# Side-chain changes in a minibinder for a DNA repair methyltransferase

Our target was methylated-DNA--protein-cysteine methyltransferase from Myxococcota, a member of a family that repairs alkylated guanine in DNA.

Target sequence: MASVGFVPSAEGEEWILERLDHPALPAWVATSPEGRVAGITVRETSVLEALARRRGARLTRSGGGRPSAALRQLEEYLAGTRRDFELEILADPAASAFEQAAWEALCAIPFGEVRSYGQQARMLGKPGAARAVGRANGRNPVAVVVPCHRIIGSDGSLTGFTGGLSRKRWLLAHEGVRLRPDAGPSAPVPDNQLSLGL

Starting binder, 85 residues: GFTDEEKEAILRALLRRVNRVLDKMNDLENALADRAEASGDSEEAERLRRRARRVRRRYMRLYPVFKVLVAMLKRVQRRRRRAAQ

Co-folded model of the target and the binder:
Amino acid sequence: MASVGFVPSAEGEEWILERLDHPALPAWVATSPEGRVAGITVRETSVLEALARRRGARLTRSGGGRPSAALRQLEEYLAGTRRDFELEILADPAASAFEQAAWEALCAIPFGEVRSYGQQARMLGKPGAARAVGRANGRNPVAVVVPCHRIIGSDGSLTGFTGGLSRKRWLLAHEGVRLRPDAGPSAPVPDNQLSLGL
Amino acid sequence: GFTDEEKEAILRALLRRVNRVLDKMNDLENALADRAEASGDSEEAERLRRRARRVRRRYMRLYPVFKVLVAMLKRVQRRRRRAAQ
């Protein structure tokens, strides 16, 4: 059975915009007519409009027909009856090889589990790239399905999420992840605390 | 010996500890680099950068242990999947 995978973009793309109507996680979903996911945002539709412009795609609102597989699966996920998505994502040809690899690593993190940015970098075979994966995660065009919300700071802090930390906290709680209270940014390291204690 | 179920649990616990140590080293390296960039004293900045390089070297000495543990875990998980079929 297919899992989430990235496929090449089609020439002359049309994207159909659908609304995910959920009280805790309103969202917008853009799919090709074949049902492949172009983008998902938990923010404003302008995010998907900008993505469509950058990709040379025409974005059209749904006329009210049968919902896409992506919308149905997102509804099942939010209802608690689906943990894994079975969808194809239109690859962004402008994404760097590093960004693409970072997003693919996210898709390997199971429902209900979290990883640190350092762990994501090590999953890529790029052990020094924790900050760079954080930047790549911020450019994730497919919220929820590509689960950047499953990456947190090594101290348990949530640090960032495109849709805001309240939505990230909600998604993690929905997946059964136990959360700690918000932590502020890390303080500078004092000189007398540079010993590692290994 | 240990069953494959027990081996997987042990390997996961070891990986959690190794990942925590590696993450602390990465956080320390980044904090030192940030302080160096913010410093107005070029001598202090270079000392901080040298410290950061030392932390990165220690990190890279531990990194092969992480890779070995991941490989061992994958082998145990493959055996367990075959046994479950």

The site on the target included helical residues Gln119, Arg122 and Arg131 and loop residues Ser116, Pro127 and Ser154. The binder faced it with two helices. Every structure here, and every verdict on binding, was computed rather than measured. Each variant was compared with the parent sequence, meaning the best design up to that point.

## Phe66Trp

We began on the binder's second helix, where Phe66 lay against the target's Arg122. The prediction for Phe66Trp was much weaker binding. No reliable pose emerged, so the contacts could not explain the loss.

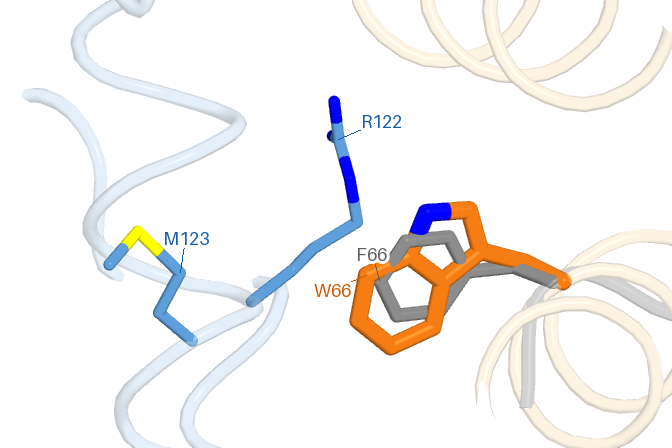
Phe66Trp overlaid on the parent's pose near target Arg122 and Met123, with the old side chain gray, the new one orange and target residues blue. In every panel, a dashed line is a polar contact in that particular model; only those that persist from model to model count as bonds in the text.

## Leu22Ile

Leu22, on the binder's first helix, also rested against target Arg122. The modeling suggested that Leu22Ile greatly loosened binding. It gave no convincing pose. Isoleucine branches closer to the backbone, which may have spoiled the fit.

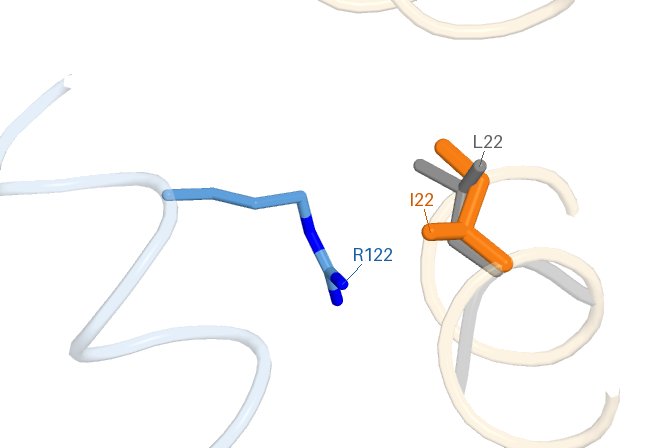
Leu22Ile overlaid on the parent's pose beside target Arg122.

## Asn19Ser + Ala31Asp

On the first helix, Asn19 touched target Gln119 and hydrogen-bonded to Arg122, while Ala31 had no lasting contact. Predicted binding went sharply down, with no dependable pose. Serine may have been too short to replace asparagine, though either change could have been responsible.

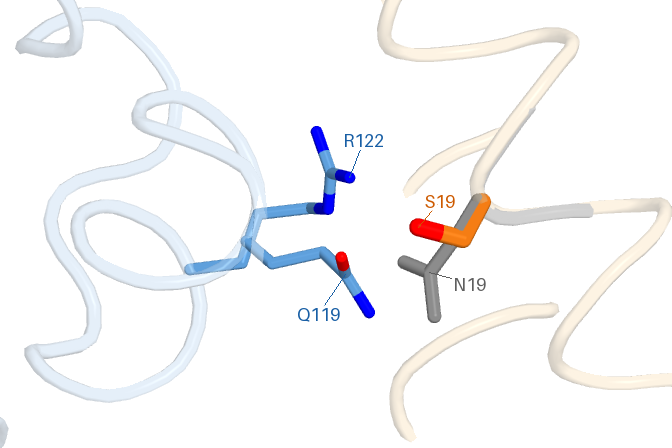
Asn19Ser overlaid on the parent's pose near target Gln119 and Arg122.

## Asn19Asp + Phe66Trp

This variant changed Asn19 and Phe66, which met target Arg122 from different helices. Predicted recognition of the target was far better, and the variant became the parent sequence.

Asp19 formed a salt bridge with target Arg122 and both touched and hydrogen-bonded to Gln119, while Trp66 lay against Arg122. Since tryptophan alone had fared badly, the new charge pair was the likely source of the gain. Asp19 was never tested alone, however, so the changes may have worked together.

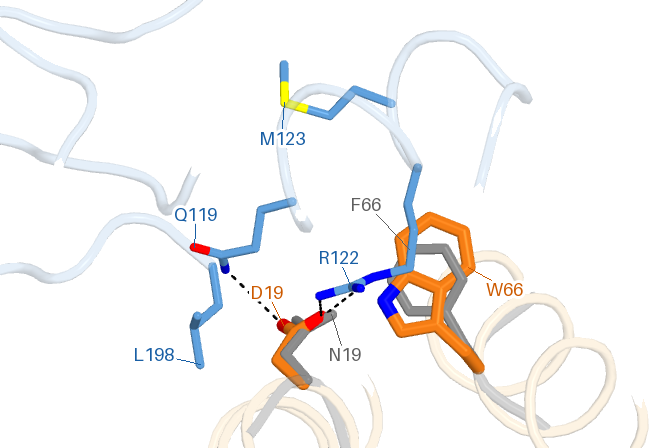
Asn19Asp + Phe66Trp, with the old binder overlaid on the new pose near target Gln119, Arg122 and Met123.

## Asp19Lys + Asp34Asn

The binder's Asp19 and Asp34, both on the first helix, formed salt bridges with target Arg122 and Arg131, respectively. Swapped into the parent sequence, these changes severely impaired predicted binding. No credible pose remained, plausibly because one charge facing an arginine was reversed and the other erased.

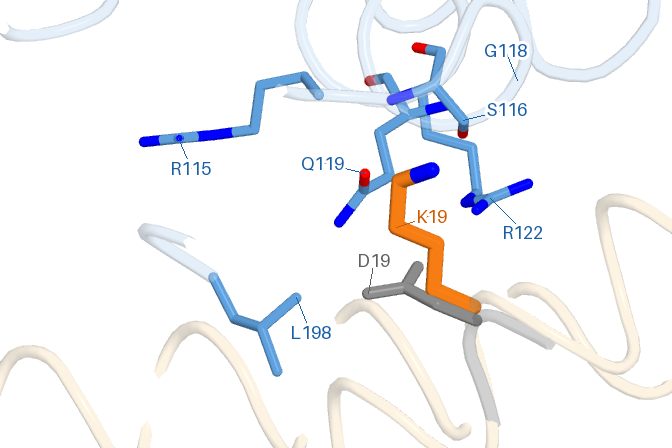
Asp19Lys overlaid on the parent's pose near target Ser116, Gln119 and Arg122.

## Leu15Val + Asp34Glu

Leu15, on the first helix, only grazed target Leu198, while Asp34 paired with Arg131. This variant was predicted to engage the target far less strongly than the parent did. Val15 made no lasting contact, but Glu34 kept the salt bridge, so the contacts offered little explanation for so large a drop.

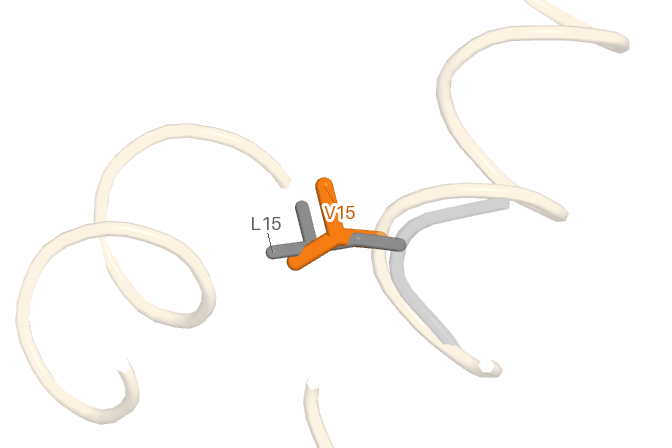
Leu15Val, with the old binder overlaid on the new pose and no target residue close enough to draw.

## Asn30Asp

Asn30, on the first helix, lay against target Arg131. Asn30Asp left predicted binding about as it was, and the parent was retained.

Asp30 kept that contact and added a salt bridge to it. The pose shifted, however, and the binder's Tyr59 lost its hydrogen bond to the target's Pro127 backbone while the binder's Arg56 gained one. The rearrangement may have offset the new charge pair.

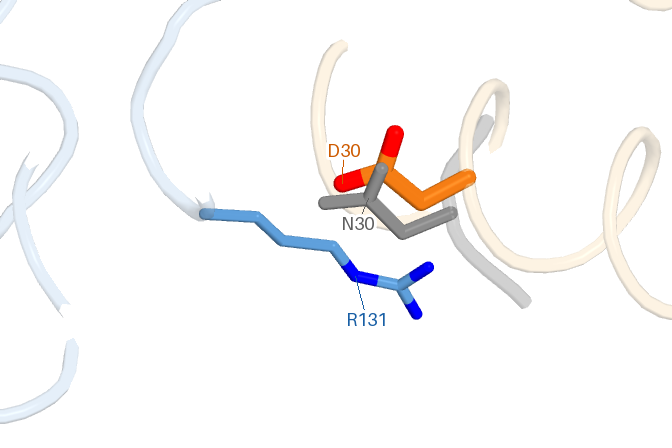
Asn30Asp beside target Arg131.

## Asp19Glu + Met60Tyr

Asp19 held target Gln119 and Arg122, and Met60, on the second helix, touched Pro127. The models suggested that this pair loosened binding considerably, and they settled on no trustworthy pose. Glutamate kept the charge but may have reached too far, although this variant could not separate that from the tyrosine's effect.

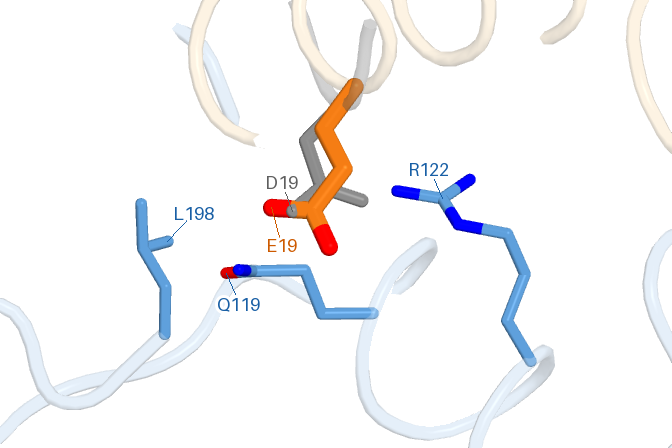
Asp19Glu overlaid on the parent's pose near target Gln119 and Arg122.

## Asp23His + Asn26His

On the first helix, Asp23 hydrogen-bonded to target Ser116, formed a salt bridge with Arg122 and touched Ser154. Nearby Asn26 just brushed target Gly118, Arg122, Pro127 and Ala130. Computed binding fell steeply, and the pose was unresolved. Losing the acid and crowding in two rings could both have contributed.

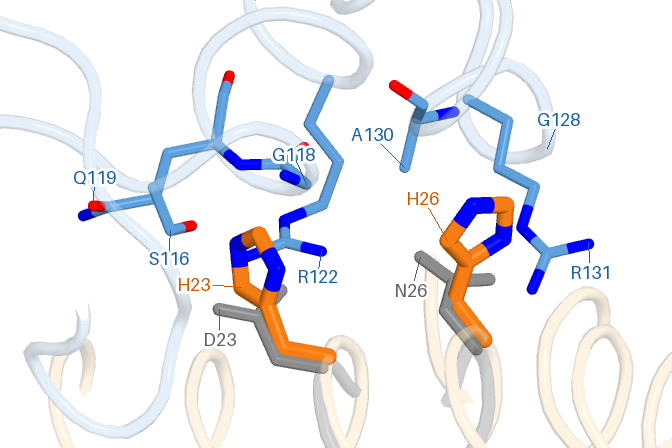
Asp23His + Asn26His overlaid on the parent's pose near target Ser116, Arg122 and Arg131.

## Asn26Tyr + Asp34Ser

This variant replaced the lightly engaged Asn26 along with Asp34, the partner of target Arg131. Predicted recognition was much poorer.

Tyr26 settled against target Gly128 and Ala130, but Ser34 made no lasting contact. The pose moved, and the binder's Asn30 also left Arg131. The ring's contacts apparently could not make up for releasing that arginine.

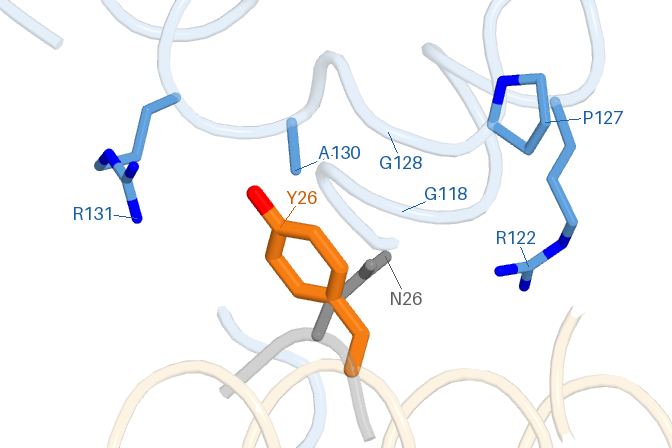
Asn26Tyr near target Arg122, Gly128, Ala130 and Arg131.

## Tyr63Val

Tyr63, on the second helix, lay against both target Arg122 and Pro127. Putting valine there badly impaired predicted binding and left the pose uncertain. A small branched side chain probably could not span both residues as the ring had.

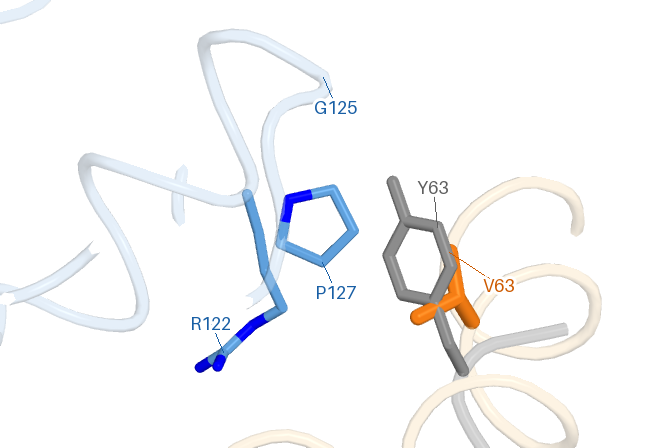
Tyr63Val near target Arg122, Gly125 and Pro127.

## Asn30Tyr + Arg75Ala

Asn30 touched target Arg131, whereas Arg75, on the second helix, had no lasting contact. The variant was predicted to bind much less strongly than the parent.

In a shifted pose, Tyr30 hydrogen-bonded to the backbone of target Gly128, Ala130 and Arg131 and pressed against the latter two. Ala75 stayed clear. These contacts did not explain the loss, and they showed that a busier interface need not be a better one.

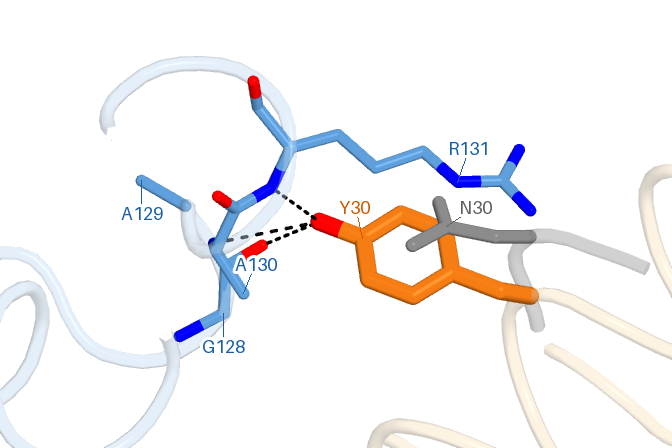
Asn30Tyr near target Gly128, Ala129, Ala130 and Arg131.

## Tyr59Lys

Tyr59, on the second helix, hydrogen-bonded to target Arg122 and the Pro127 backbone, and also rested on that proline. Tyr59Lys weakened predicted binding, plainly but less drastically than the earlier losses.

Lys59 only skimmed target Pro127 and Gly128. The binder's Asn26 and Tyr63 gained hydrogen bonds to the backbone of target Pro127 and Arg122, respectively, perhaps cushioning the loss of the ring.

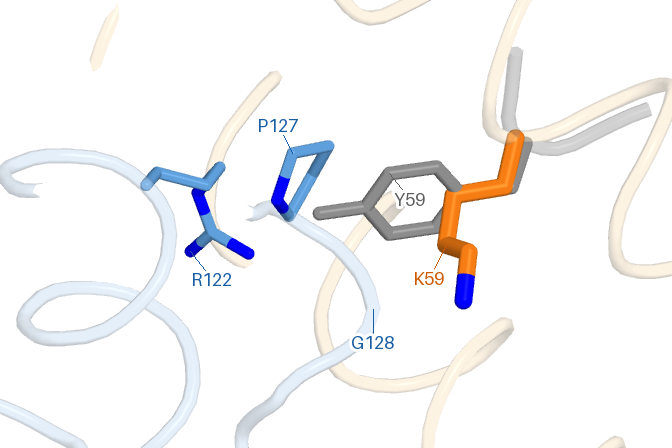
Tyr59Lys near target Arg122, Pro127 and Gly128.

## Met60Tyr

Here the binder's Met60, which touched target Pro127, was changed alone. The modeled complex suggested essentially unchanged binding, so the parent stayed.

Tyr60 rested on the same proline, which seemed to accept either side chain. That pointed to glutamate as the likelier problem in Asp19Glu + Met60Tyr.

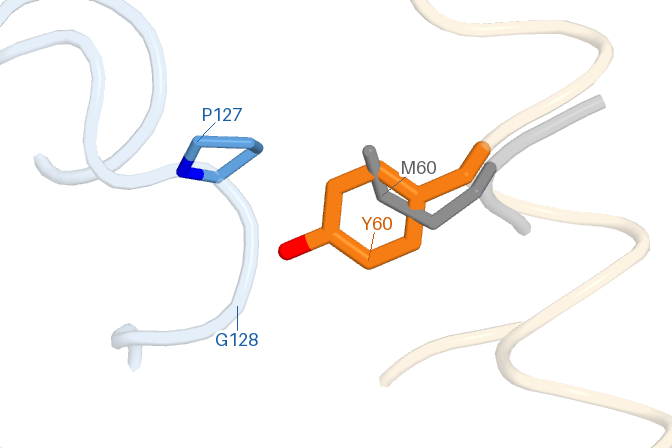
Met60Tyr beside target Pro127 and Gly128.

## Asp27Arg

Asp27, on the first helix, hydrogen-bonded to target Ser154. With arginine there, predicted binding was far down, and no firm pose was found. A long, positive side chain probably could not reproduce that bond and may have been unwelcome near the target's arginines.

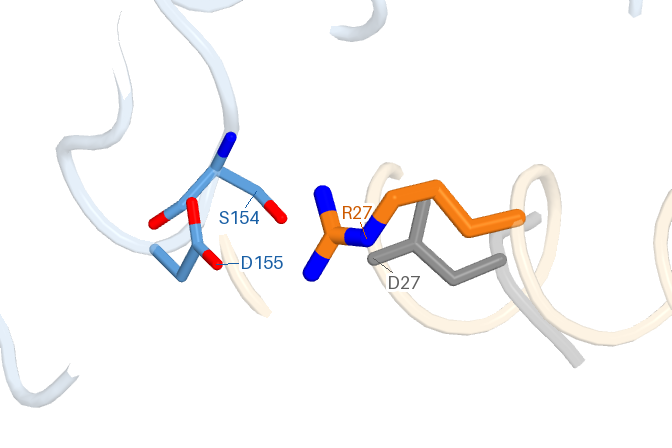
Asp27Arg overlaid on the parent's pose near target Ser154 and Asp155.

## Asn26Trp + Tyr63Gln

Asn26 sat at the edge of contact with target Arg122 and Pro127, while Tyr63 lay against both. Recognition was predicted to be far poorer, with no reliable pose. Removing the ring at binder position 63 may have sufficed, as it had with valine, though tryptophan's bulk could have added to the damage.

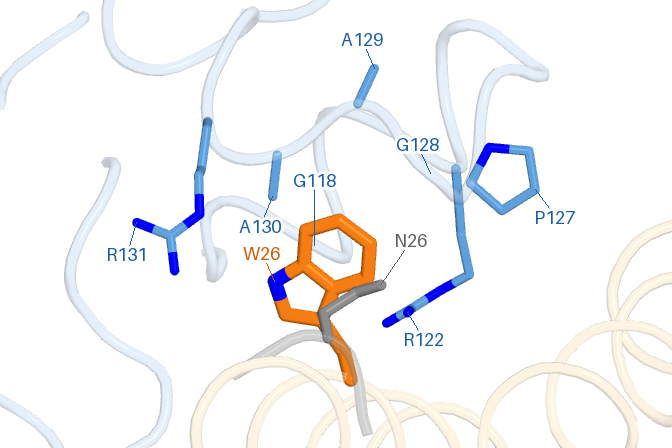
Asn26Trp near target Gly118, Arg122, Pro127 and Ala130.

## Asn26Asp

This time the binder's Asn26, within grazing distance of target Arg122, was changed alone. Swapped into the parent sequence, Asn26Asp clearly boosted predicted binding and was kept.

Asp26 formed a salt bridge with target Arg122, although the binder's Tyr59 lost its hydrogen bond to the Pro127 backbone. Aspartate likely helped by adding complementary charge with almost no change in size.

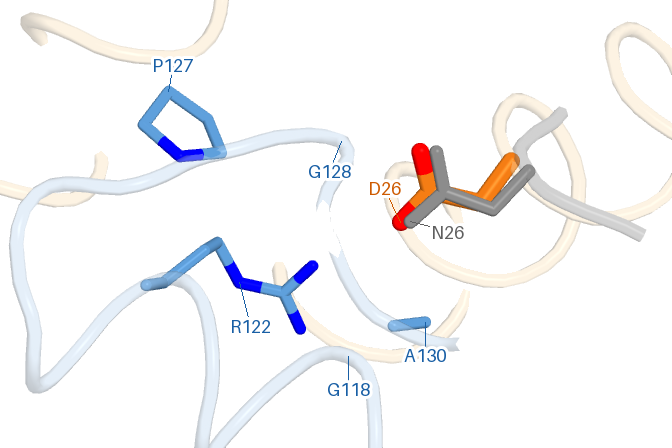
Asn26Asp near target Gly118, Arg122, Pro127, Gly128 and Ala130.

## What this target wanted from a binder

The best design carried Asn19Asp + Asn26Asp + Phe66Trp. It was predicted to bind far better than the starting design, with a confidently modeled interface.

Final sequence: GFTDEEKEAILRALLRRVDRVLDKMDDLENALADRAEASGDSEEAERLRRRARRVRRRYMRLYPVWKVLVAMLKRVQRRRRRAAQ

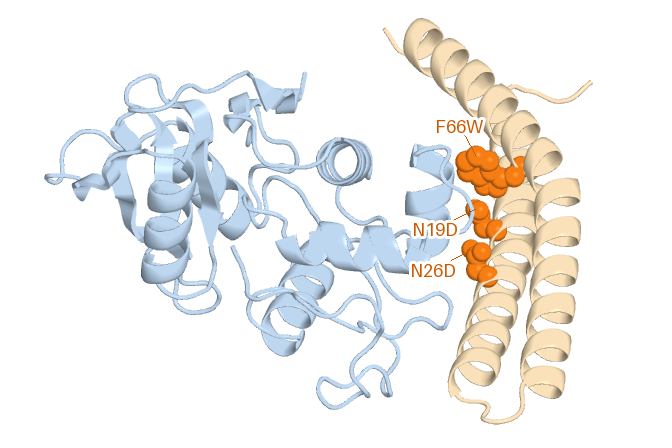
The final complex, with the target pale blue, the binder pale orange and side chains that differ from the start shown as orange spheres.

Above all, the predictions favored surrounding the target's Arg122. From the binder's first helix, short acids at positions 19, 23 and 26 paired with its charge, and Leu22 lay against it. From the second, Tyr59 supplied a hydrogen bond while Tyr63 and Trp66 added aromatic surface, although tryptophan was favored only alongside Asp19. Both tyrosines also covered target Pro127, as did binder position 60, where methionine and tyrosine served about equally.

Around that center, the favored designs kept Asp19 on target Gln119, Asp23 on Ser116, Asp27 on Ser154, and Asn30 and Asp34 on Arg131. An extra acid at binder position 30 brought no clear gain, and Asp34 was only ever replaced in combination, so its own contribution remained uncertain.

The predictions argued against replacing these acids with positive side chains, removing the rings at positions 59 and 63, or putting isoleucine at 22. More tentatively, since the changes came in pairs, they disfavored glutamate at 19 and rings at 26 or 30. Charge, it seemed, counted most when it came on a side chain that already fit.